A computed design run against the serine face of a carrier domain

The most distinctive residue of this site is a helical serine, which in carrier domains is the conserved attachment point for the phosphopantetheine arm. The target is a carrier domain-containing protein from Streptomyces, and the binder is an 84-residue minibinder. Every structure and every effect on binding described here is a plausible estimate from a prediction model, not a measurement, and whether any of these designs really binds is unknown.

Target sequence: MNTPEPAPSDTELRSWLRARVAHYAQLDAAAIDTTATLTTYGLDSVYALILCGDIEDHLGLALEPTVAWDHPTIDALAGHLEETLAQTSPSGESR

Starting binder sequence: PSLPEVIAAHLKRSKEELREEVKKNPGISEVRQNRLINASIREFLEENRSYFPHTDSPEGMRLLLATRELIQETLRIIMKELLQ

The two are predicted to dock like this:
Amino acid sequence: MNTPEPAPSDTELRSWLRARVAHYAQLDAAAIDTTATLTTYGLDSVYALILCGDIEDHLGLALEPTVAWDHPTIDALAGHLEETLAQTSPSGESR
Amino acid sequence: PSLPEVIAAHLKRSKEELREEVKKNPGISEVRQNRLINASIREFLEENRSYFPHTDSPEGMRLLLATRELIQETLRIIMKELLQ
């Protein structure tokens, strides 16, 4: 039985990312394939930067602004974020 | 208006907003500070997207990243000054 508001899990992070990408692409979240590149949905570099800020706000992390280019699918991005969360103290180092 | 003009106007508005937030919460956490700065950056990019039409080129990408960095660093400096 799942409790309300559990700690972010792999599935929850991917669902959140899918919802954000769907929002910017003006699609239903169900239409977003987590293995496709973000450019498949017409998201350009401006939206990639905005998404980076959304992720920082959601997770309380500091991220490189190029993270969505370096990890250009939801699956890759989620994997990178999970590694960052596992290594980072709450106040994370810049750089 | 030119890109430098819209940046300057945005930073002026954001400075006043940050001043008000710090006045309301002088003990504002670093997490909250970063969220305010990111909200300002998001607002700027959404309102001024037309200034960045060529992000598929190295020069267009460089302009976009430089603009984001300028706004972020300027707001970080402003925040530090307000918290003194």

On the target, Ser45 sits among Asp44, Val46, Tyr47, Leu49 and Ile50. To one side lies an acidic patch of Asp54, Glu56 and Asp57, with Arg20 and Tyr24 nearby; to the other lie Pro65 and Trp69. The binder covers this surface with its second helix, its third helix and the loop between them. In the starting model, binder Arg35, Asn38 and Arg42 faced the acidic patch, Arg49 paired with target Asp44, and Leu45, Leu64 and Leu65 covered the greasy middle. This design was the first baseline.

The first candidate carried N34D/L64F/R68E. In the baseline, binder Asn34 on helix 2 made only slight contact with target Asp57, while on helix 3 Leu64 lay against Ser45, Val46 and Leu49, and Arg68 against Leu49 and Pro65. The sequence containing N34D/L64F/R68E was predicted to bind the target far more loosely, so the baseline stayed. The model could not place the new side chains reliably. Two of the changes add negative charge facing an already acidic target, a likely but unproven part of the cost.

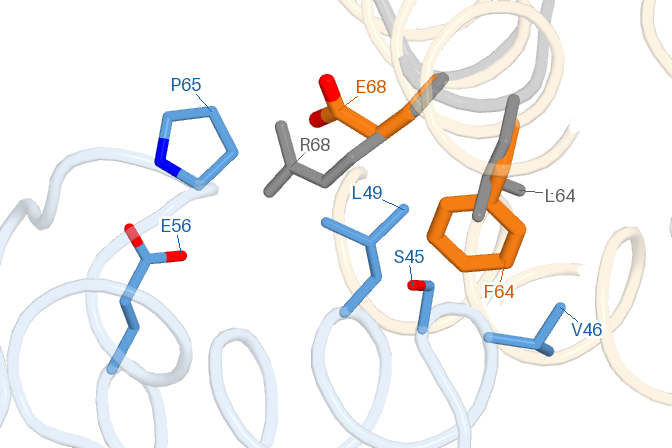
N34D/L64F/R68E candidate laid onto the earlier pose, showing L64F and R68E (old side chains gray, new ones orange) near target Ser45, Val46, Leu49, Glu56 and Pro65 (blue). These views use one predicted model apiece and draw its polar contacts as dashes; only those that persist from model to model count as bonds in the text.

Another candidate combined T55F in the binder's loop with L65M on helix 3. Thr55 had rested on target Ser45, and Leu65 on target Leu49. Once the T55F/L65M variant was considered, binding was expected to decrease relative to the baseline, which was kept. No reliable position emerged for either new side chain, so the contacts do not explain the loss; the bulk of phenylalanine beside Ser45 is one possible reason.

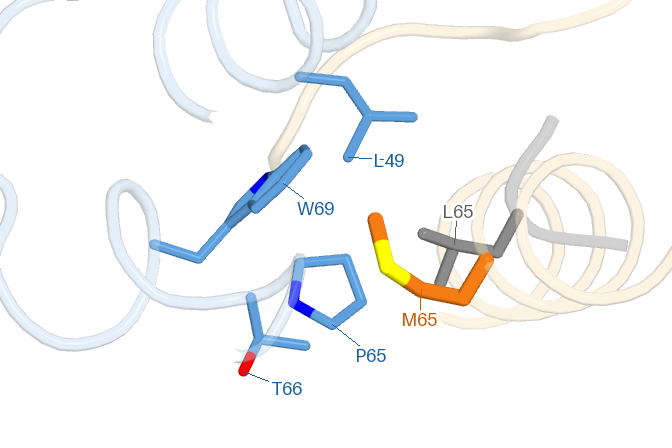
Close-up of L65M with target Leu49, Pro65, Thr66 and Trp69.

E46D/R49Q changed two positions on helix 2. Glu46 had grazed target Ile50, whereas Arg49 formed a salt bridge with target Asp44 and lay over Val46 and Tyr47. Summary for E46D/R49Q: a large predicted setback, with the baseline unchanged. The new contacts could not be modelled with confidence. Glutamine carries no charge to pair with Asp44, which may account for some of the loss, though the two changes were not separated.

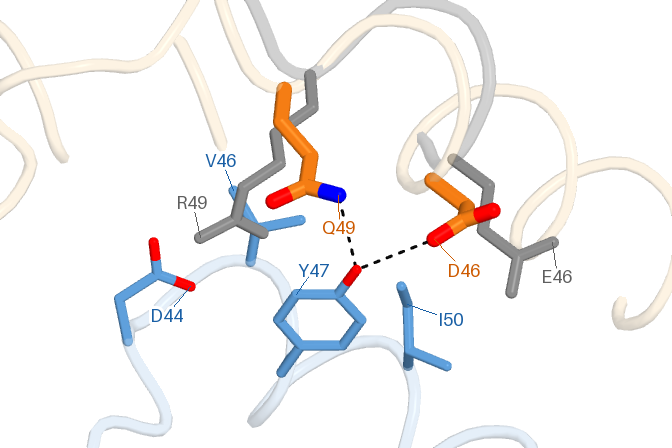
Close-up of R49Q and E46D with target Asp44, Val46, Tyr47 and Ile50.

A39G altered a helix 2 residue with no lasting contact to the target. In silico, the A39G variant's affinity was roughly on par with the baseline's, and the baseline was retained. Gly39 made no lasting contact either. Binder Arg42 lost its salt bridge with target Asp57 in this model, but kept company with the same acidic patch, which may be why little changed.

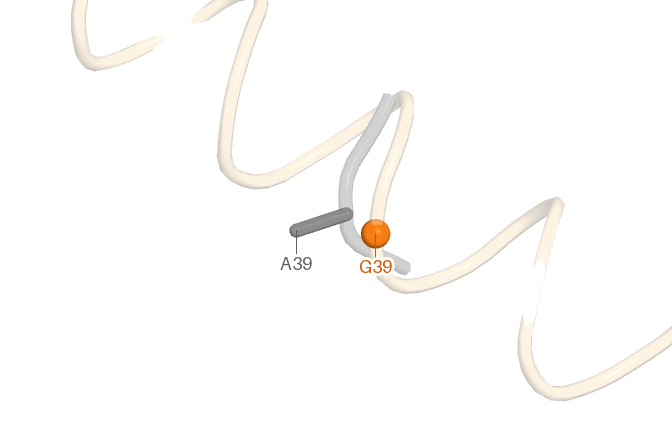
Close-up of A39G, where no target residue lies near enough to be drawn.

R68I replaced the helix 3 arginine that covered target Leu49 and Pro65. Following R68I, the target was predicted to be bound worse than by the baseline, which therefore stayed. Isoleucine's placement was uncertain. As this was a single change, the predicted loss belongs to position 68, and the missing positive charge near target Glu56 is a reasonable suspect.

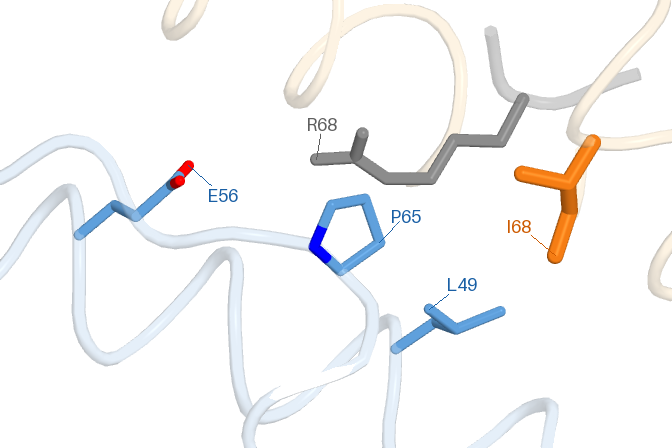
Close-up of R68I with target Leu49, Glu56 and Pro65.

T55A/L65F returned to the loop and helix 3. Thr55 still rested on target Ser45 and Leu65 on target Leu49. Taken as a pair, T55A/L65F appeared to favor binding in the prediction, and this candidate became the new baseline. The backbone of Ala55 now hydrogen-bonded to Ser45, and Phe65 reached Leu49, Thr66 and Trp69. Binder Asp56 also gained hydrogen bonds to Ser45, while Met61 lost its contact there. The larger aromatic surface of Phe65 probably helped, but the pair cannot be divided.

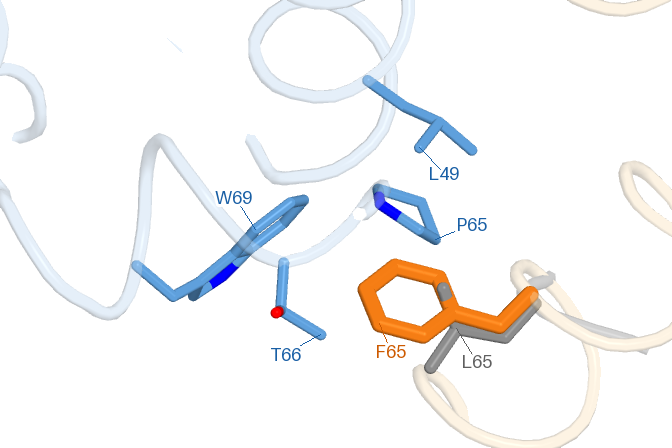
Close-up of L65F with target Leu49, Pro65, Thr66 and Trp69.

L64M/F65N changed two neighbors on helix 3. Leu64 covered target Ser45, Val46 and Leu49; Phe65 covered Leu49, Thr66 and Trp69. The sequence containing L64M/F65N was predicted to bind the target much more loosely, and the baseline held. Neither replacement could be placed with any certainty. Polar asparagine is poorly suited to the greasy surface that Phe65 had occupied, a plausible reason for at least part of the drop.

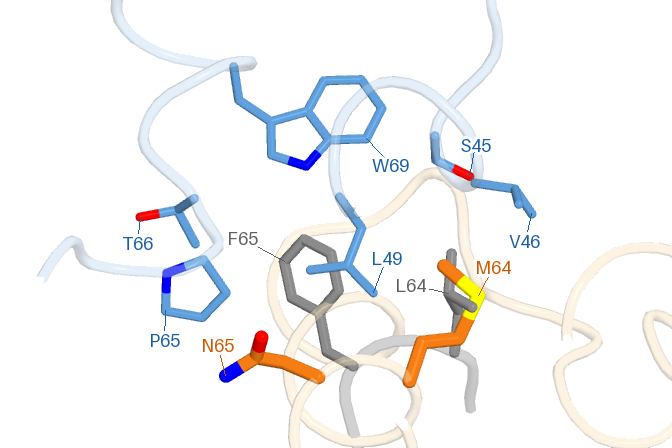
Close-up of L64M and F65N with target Ser45, Val46, Leu49, Pro65, Thr66 and Trp69.

L45F enlarged a helix 2 side chain that sat against target Ile50. Once the L45F variant was considered, binding was expected to decrease relative to the baseline, which was kept. Phe45 moved its contact to target Leu49 and gave up Ile50, even as binder Phe65 gained target Pro65. The ring is probably too large for the space leucine filled.

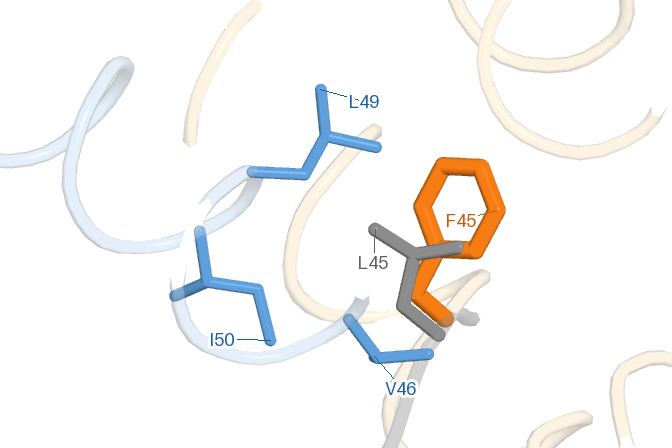
Close-up of L45F with target Val46, Leu49 and Ile50.

F65Y/R68K made two conservative changes on helix 3. Phe65 touched target Leu49, Thr66 and Trp69, and Arg68 touched Leu49. Summary for F65Y/R68K: a predicted setback, with no change of baseline. Tyr65 met Pro65 and Thr66 but lost Leu49 and Trp69, while Lys68 kept Leu49 and added Pro65. The hydrogen bond from the backbone of binder Ala55 to Ser45 also disappeared. Tyrosine's added polarity may fit this greasy spot less well, although Lys68 could share the blame.

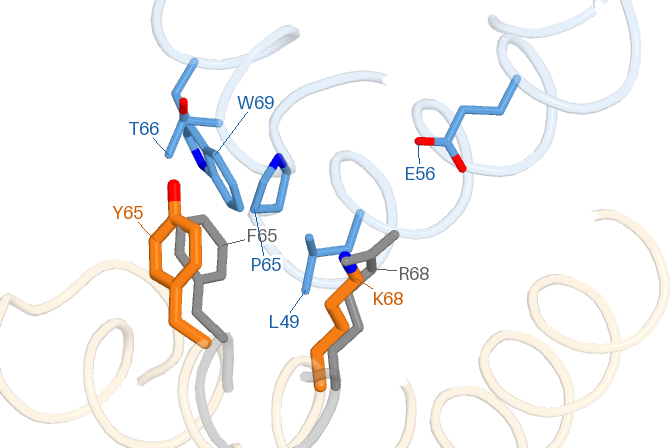
Close-up of F65Y and R68K with target Leu49, Glu56, Pro65, Thr66 and Trp69.

L64Q tested the center of helix 3 alone, where Leu64 covered target Ser45, Val46 and Leu49. In silico, the L64Q variant's affinity declined sharply relative to the baseline, which remained in place. The pose of Gln64 was not dependable, but the change stands by itself: a polar side chain here probably pays for leaving water without matching leucine's greasy contact.

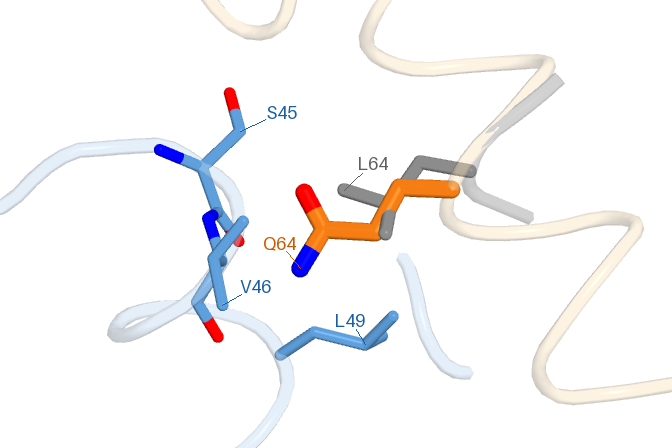
L64Q candidate laid onto the earlier pose, with target Ser45, Val46 and Leu49.

E46L replaced the helix 2 glutamate that only grazed target Ile50. Following E46L, the target was predicted to be bound better than by the baseline, and the candidate took over that role. Leu46 settled against both Tyr47 and Ile50. A nonpolar side chain likely suits these neighbors better than a charged one, and here the gain can be assigned to a single change.

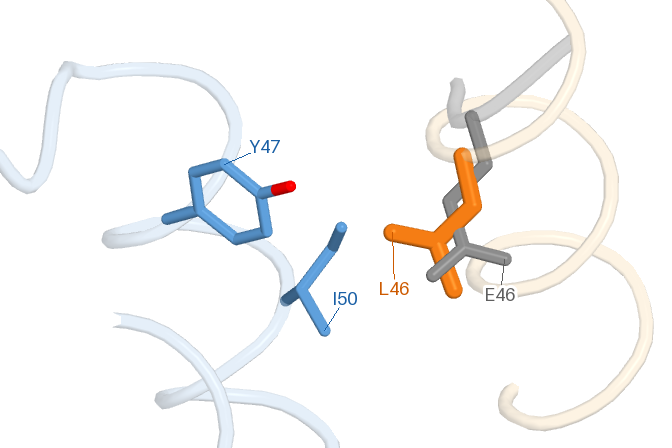
Close-up of E46L with target Tyr47 and Ile50.

R35N/A55Y altered helix 2 and the loop. Arg35 hydrogen-bonded to the backbone of target Asp57 and lay against it; the backbone of Ala55 hydrogen-bonded to Ser45. Taken as a pair, R35N/A55Y appeared to disfavor binding strongly in the prediction, so the baseline stood. Asn35 now only grazed Asp57, whereas Tyr55 covered Asp44 and Ser45. The lost positive charge opposite Asp57 is a likely contributor, but the share due to Tyr55 is unknown.

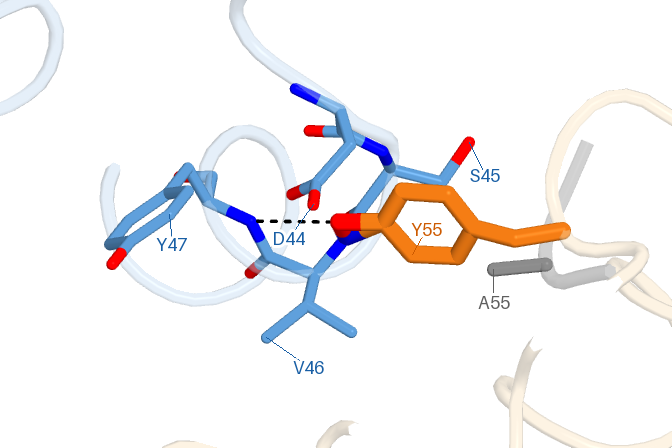
Close-up of A55Y with target Asp44, Ser45, Val46 and Tyr47.

R42K/E73T joined a helix 2 change to a helix 3 one. Arg42 lay on target Ile50 and formed salt bridges with Asp54 and Asp57; Glu73 had no lasting target contact. The sequence containing R42K/E73T was predicted to bind the target more tightly, and it became the baseline. Lys42 kept Ile50 and the Asp54 salt bridge, lost the one to Asp57, and gained a hydrogen bond and packing with Tyr24, despite sitting near the like charge of target Arg20. Those Tyr24 contacts may explain the gain; Thr73 still touched nothing.

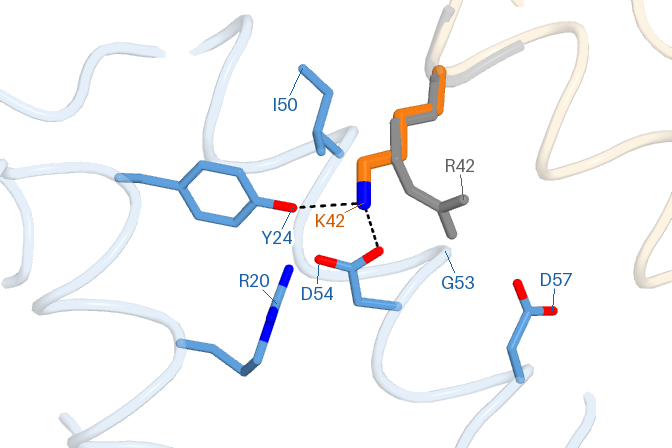
Close-up of R42K with target Arg20, Tyr24, Ile50, Gly53, Asp54 and Asp57.

L64E/F65L revisited the helix 3 pair. Leu64 covered target Ser45, Val46 and Leu49, and Phe65 covered Leu49, Pro65, Thr66 and Trp69. Once the L64E/F65L variant was considered, binding was expected to decrease greatly relative to the baseline, which was kept. Glu64 hydrogen-bonded to Ser45 and touched Val46 but lost Leu49; Leu65 kept only Pro65 and Thr66. Binder Asp56 also lost its hydrogen bonds to Ser45. A charged group against this greasy surface is the likeliest burden.

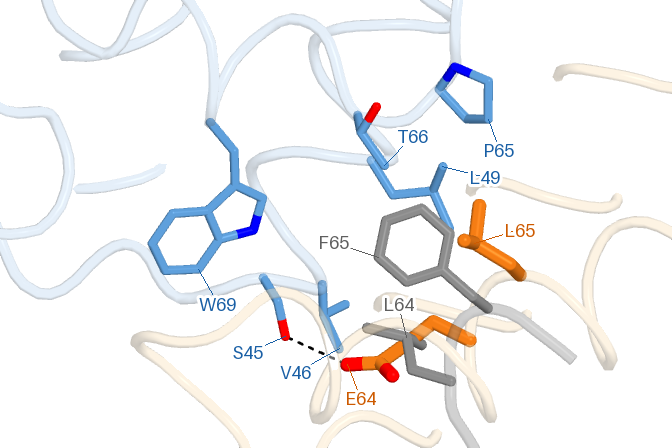
Close-up of L64E and F65L with target Ser45, Val46, Leu49, Pro65, Thr66 and Trp69.

H54N/F65I paired a loop residue that had no lasting target contact with Phe65, which still covered Leu49, Pro65, Thr66 and Trp69. Summary for H54N/F65I: a roughly neutral change by prediction, and the baseline was not replaced. Asn54 touched nothing, and Ile65 retained only Trp69. The contacts alone would suggest a loss, so they do not explain this result.

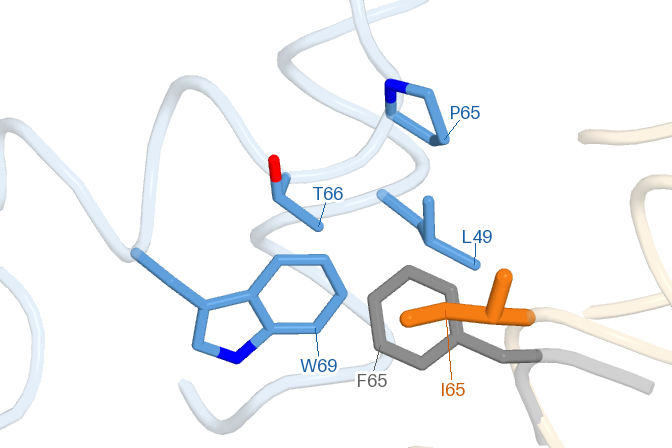
Close-up of F65I with target Leu49, Pro65, Thr66 and Trp69.

K42R/F65I put arginine back at position 42 and isoleucine at 65. Lys42 had its Tyr24 contacts, Ile50 and the Asp54 salt bridge; Phe65 had the four contacts just described. In silico, the K42R/F65I variant's affinity declined relative to the baseline, which stayed. Arg42 kept Ile50 and Asp54 but lost Tyr24, and Ile65 touched only Pro65. Binder Arg68 gained a salt bridge with target Glu56, evidently not enough to compensate. Losing Tyr24 may have mattered, though Ile65 clouds the reading.

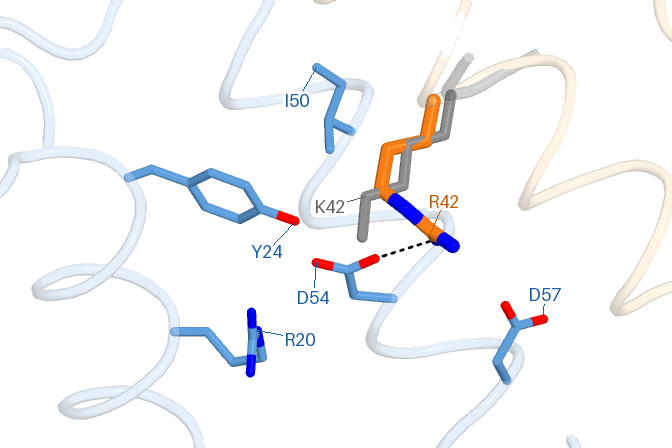
Close-up of K42R with target Arg20, Tyr24, Ile50, Asp54 and Asp57.

F52W/A55L/R68Q spanned the loop and helix 3. Phe52 grazed target Val46, the backbone of Ala55 hydrogen-bonded to Ser45, and Arg68 lay on Leu49 and Pro65. Following F52W/A55L/R68Q, the target was predicted to be bound far worse than by the baseline, which held. Trp52 covered Val46, Leu55 met Asp44 and Val46, and Gln68 kept its predecessor's contacts. Elsewhere, binder Asn38, Lys42 and Leu45 lost contacts with Asp57, Tyr24 and Ile50. The bulkier loop may have shifted the binder, but no single change can be blamed.

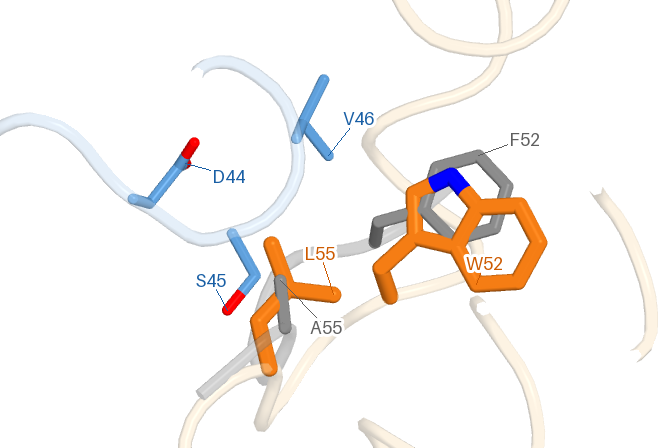
Close-up of A55L and F52W with target Asp44, Ser45 and Val46.

R35K kept a positive charge where Arg35 hydrogen-bonded to the backbone of target Asp57 and lay against it. Taken on its own, R35K appeared to be nearly binding-neutral in the prediction, and the baseline was retained. Lys35 still lay against Asp57 without the hydrogen bond, and binder Phe65 lost target Pro65. The preserved charge probably explains the small effect.

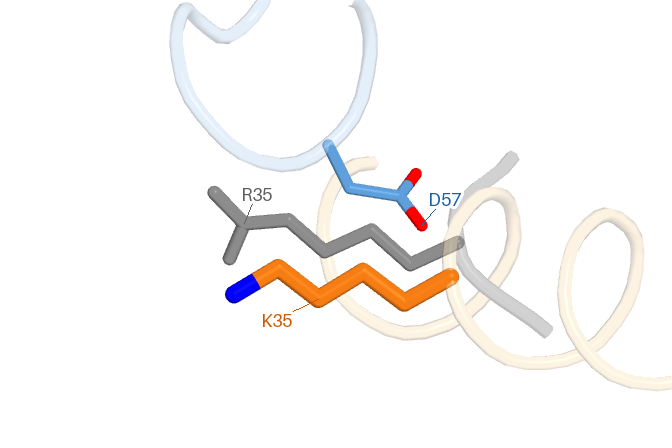
Close-up of R35K with target Asp57.

R49Y/L64V/F65L changed helix 2 once and helix 3 twice. Arg49 had its salt bridge with Asp44 and contact with Tyr47; Leu64 covered Ser45, Val46 and Leu49; Phe65 covered Leu49, Pro65, Thr66 and Trp69. The sequence containing R49Y/L64V/F65L was predicted to bind the target more tightly, and it became the baseline. Tyr49 hydrogen-bonded to Asp44 and covered Asp44, Val46 and Tyr47. Val64 kept Val46 and Leu49, and Leu65 kept all but Thr66. Binder Phe52, Ala55 and Met61 gained contacts, while Asp56 lost its hydrogen bonds to Ser45. Tyrosine's mix of aromatic surface and polarity may suit this spot, but the three changes were not separated.

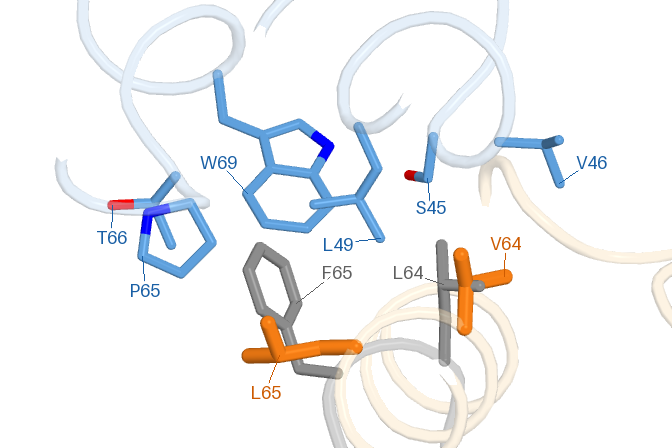
Close-up of F65L and L64V with target Ser45, Val46, Leu49, Pro65, Thr66 and Trp69.

That candidate was the overall best, predicted to bind far better than the starting design. Relative to the start it carries R42K, E46L, R49Y, T55A, L64V and E73T, with position 65 back to leucine.

Final binder sequence: PSLPEVIAAHLKRSKEELREEVKKNPGISEVRQNRLINASIKEFLLENYSYFPHADSPEGMRLVLATRELIQTTLRIIMKELLQ

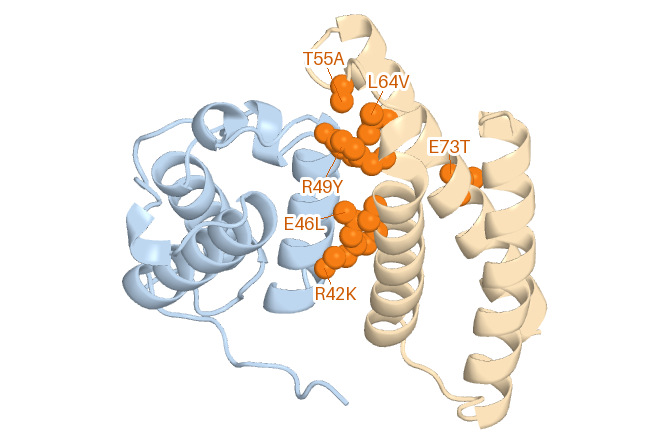
The whole final complex, target pale blue and binder pale orange, with side chains that differ from the start as orange spheres.

What the predictions favor is a binder that is greasy in the middle and positive at the acidic edge. On helix 2, position 46 wants a nonpolar side chain against target Tyr47 and Ile50, and position 45 prefers leucine to phenylalanine; both rest on single changes. Position 35 tolerates either arginine or lysine facing Asp57, while the neutral asparagine appeared only in a poor pair. At position 42, lysine came with a gain and arginine's return with a loss, but each time alongside another change. Tyrosine at 49 looks promising opposite Asp44, again without isolation.

On helix 3, position 64 should stay nonpolar: glutamine alone was costly, and valine is acceptable at least in the final combination. Position 65 also favors a greasy side chain, with leucine and phenylalanine both present in successful designs and asparagine best avoided. Arginine is the safest choice at 68, since isoleucine alone did worse and no replacement there came with a gain. In the loop, a small residue at 55 is favored beside Ser45; every bulky one tried there accompanied a loss, though never alone. Above all, the predictions advise against placing polar or negatively charged groups on the Val46 and Leu49 surface, and against giving up positive charge near Asp54, Glu56 and Asp57.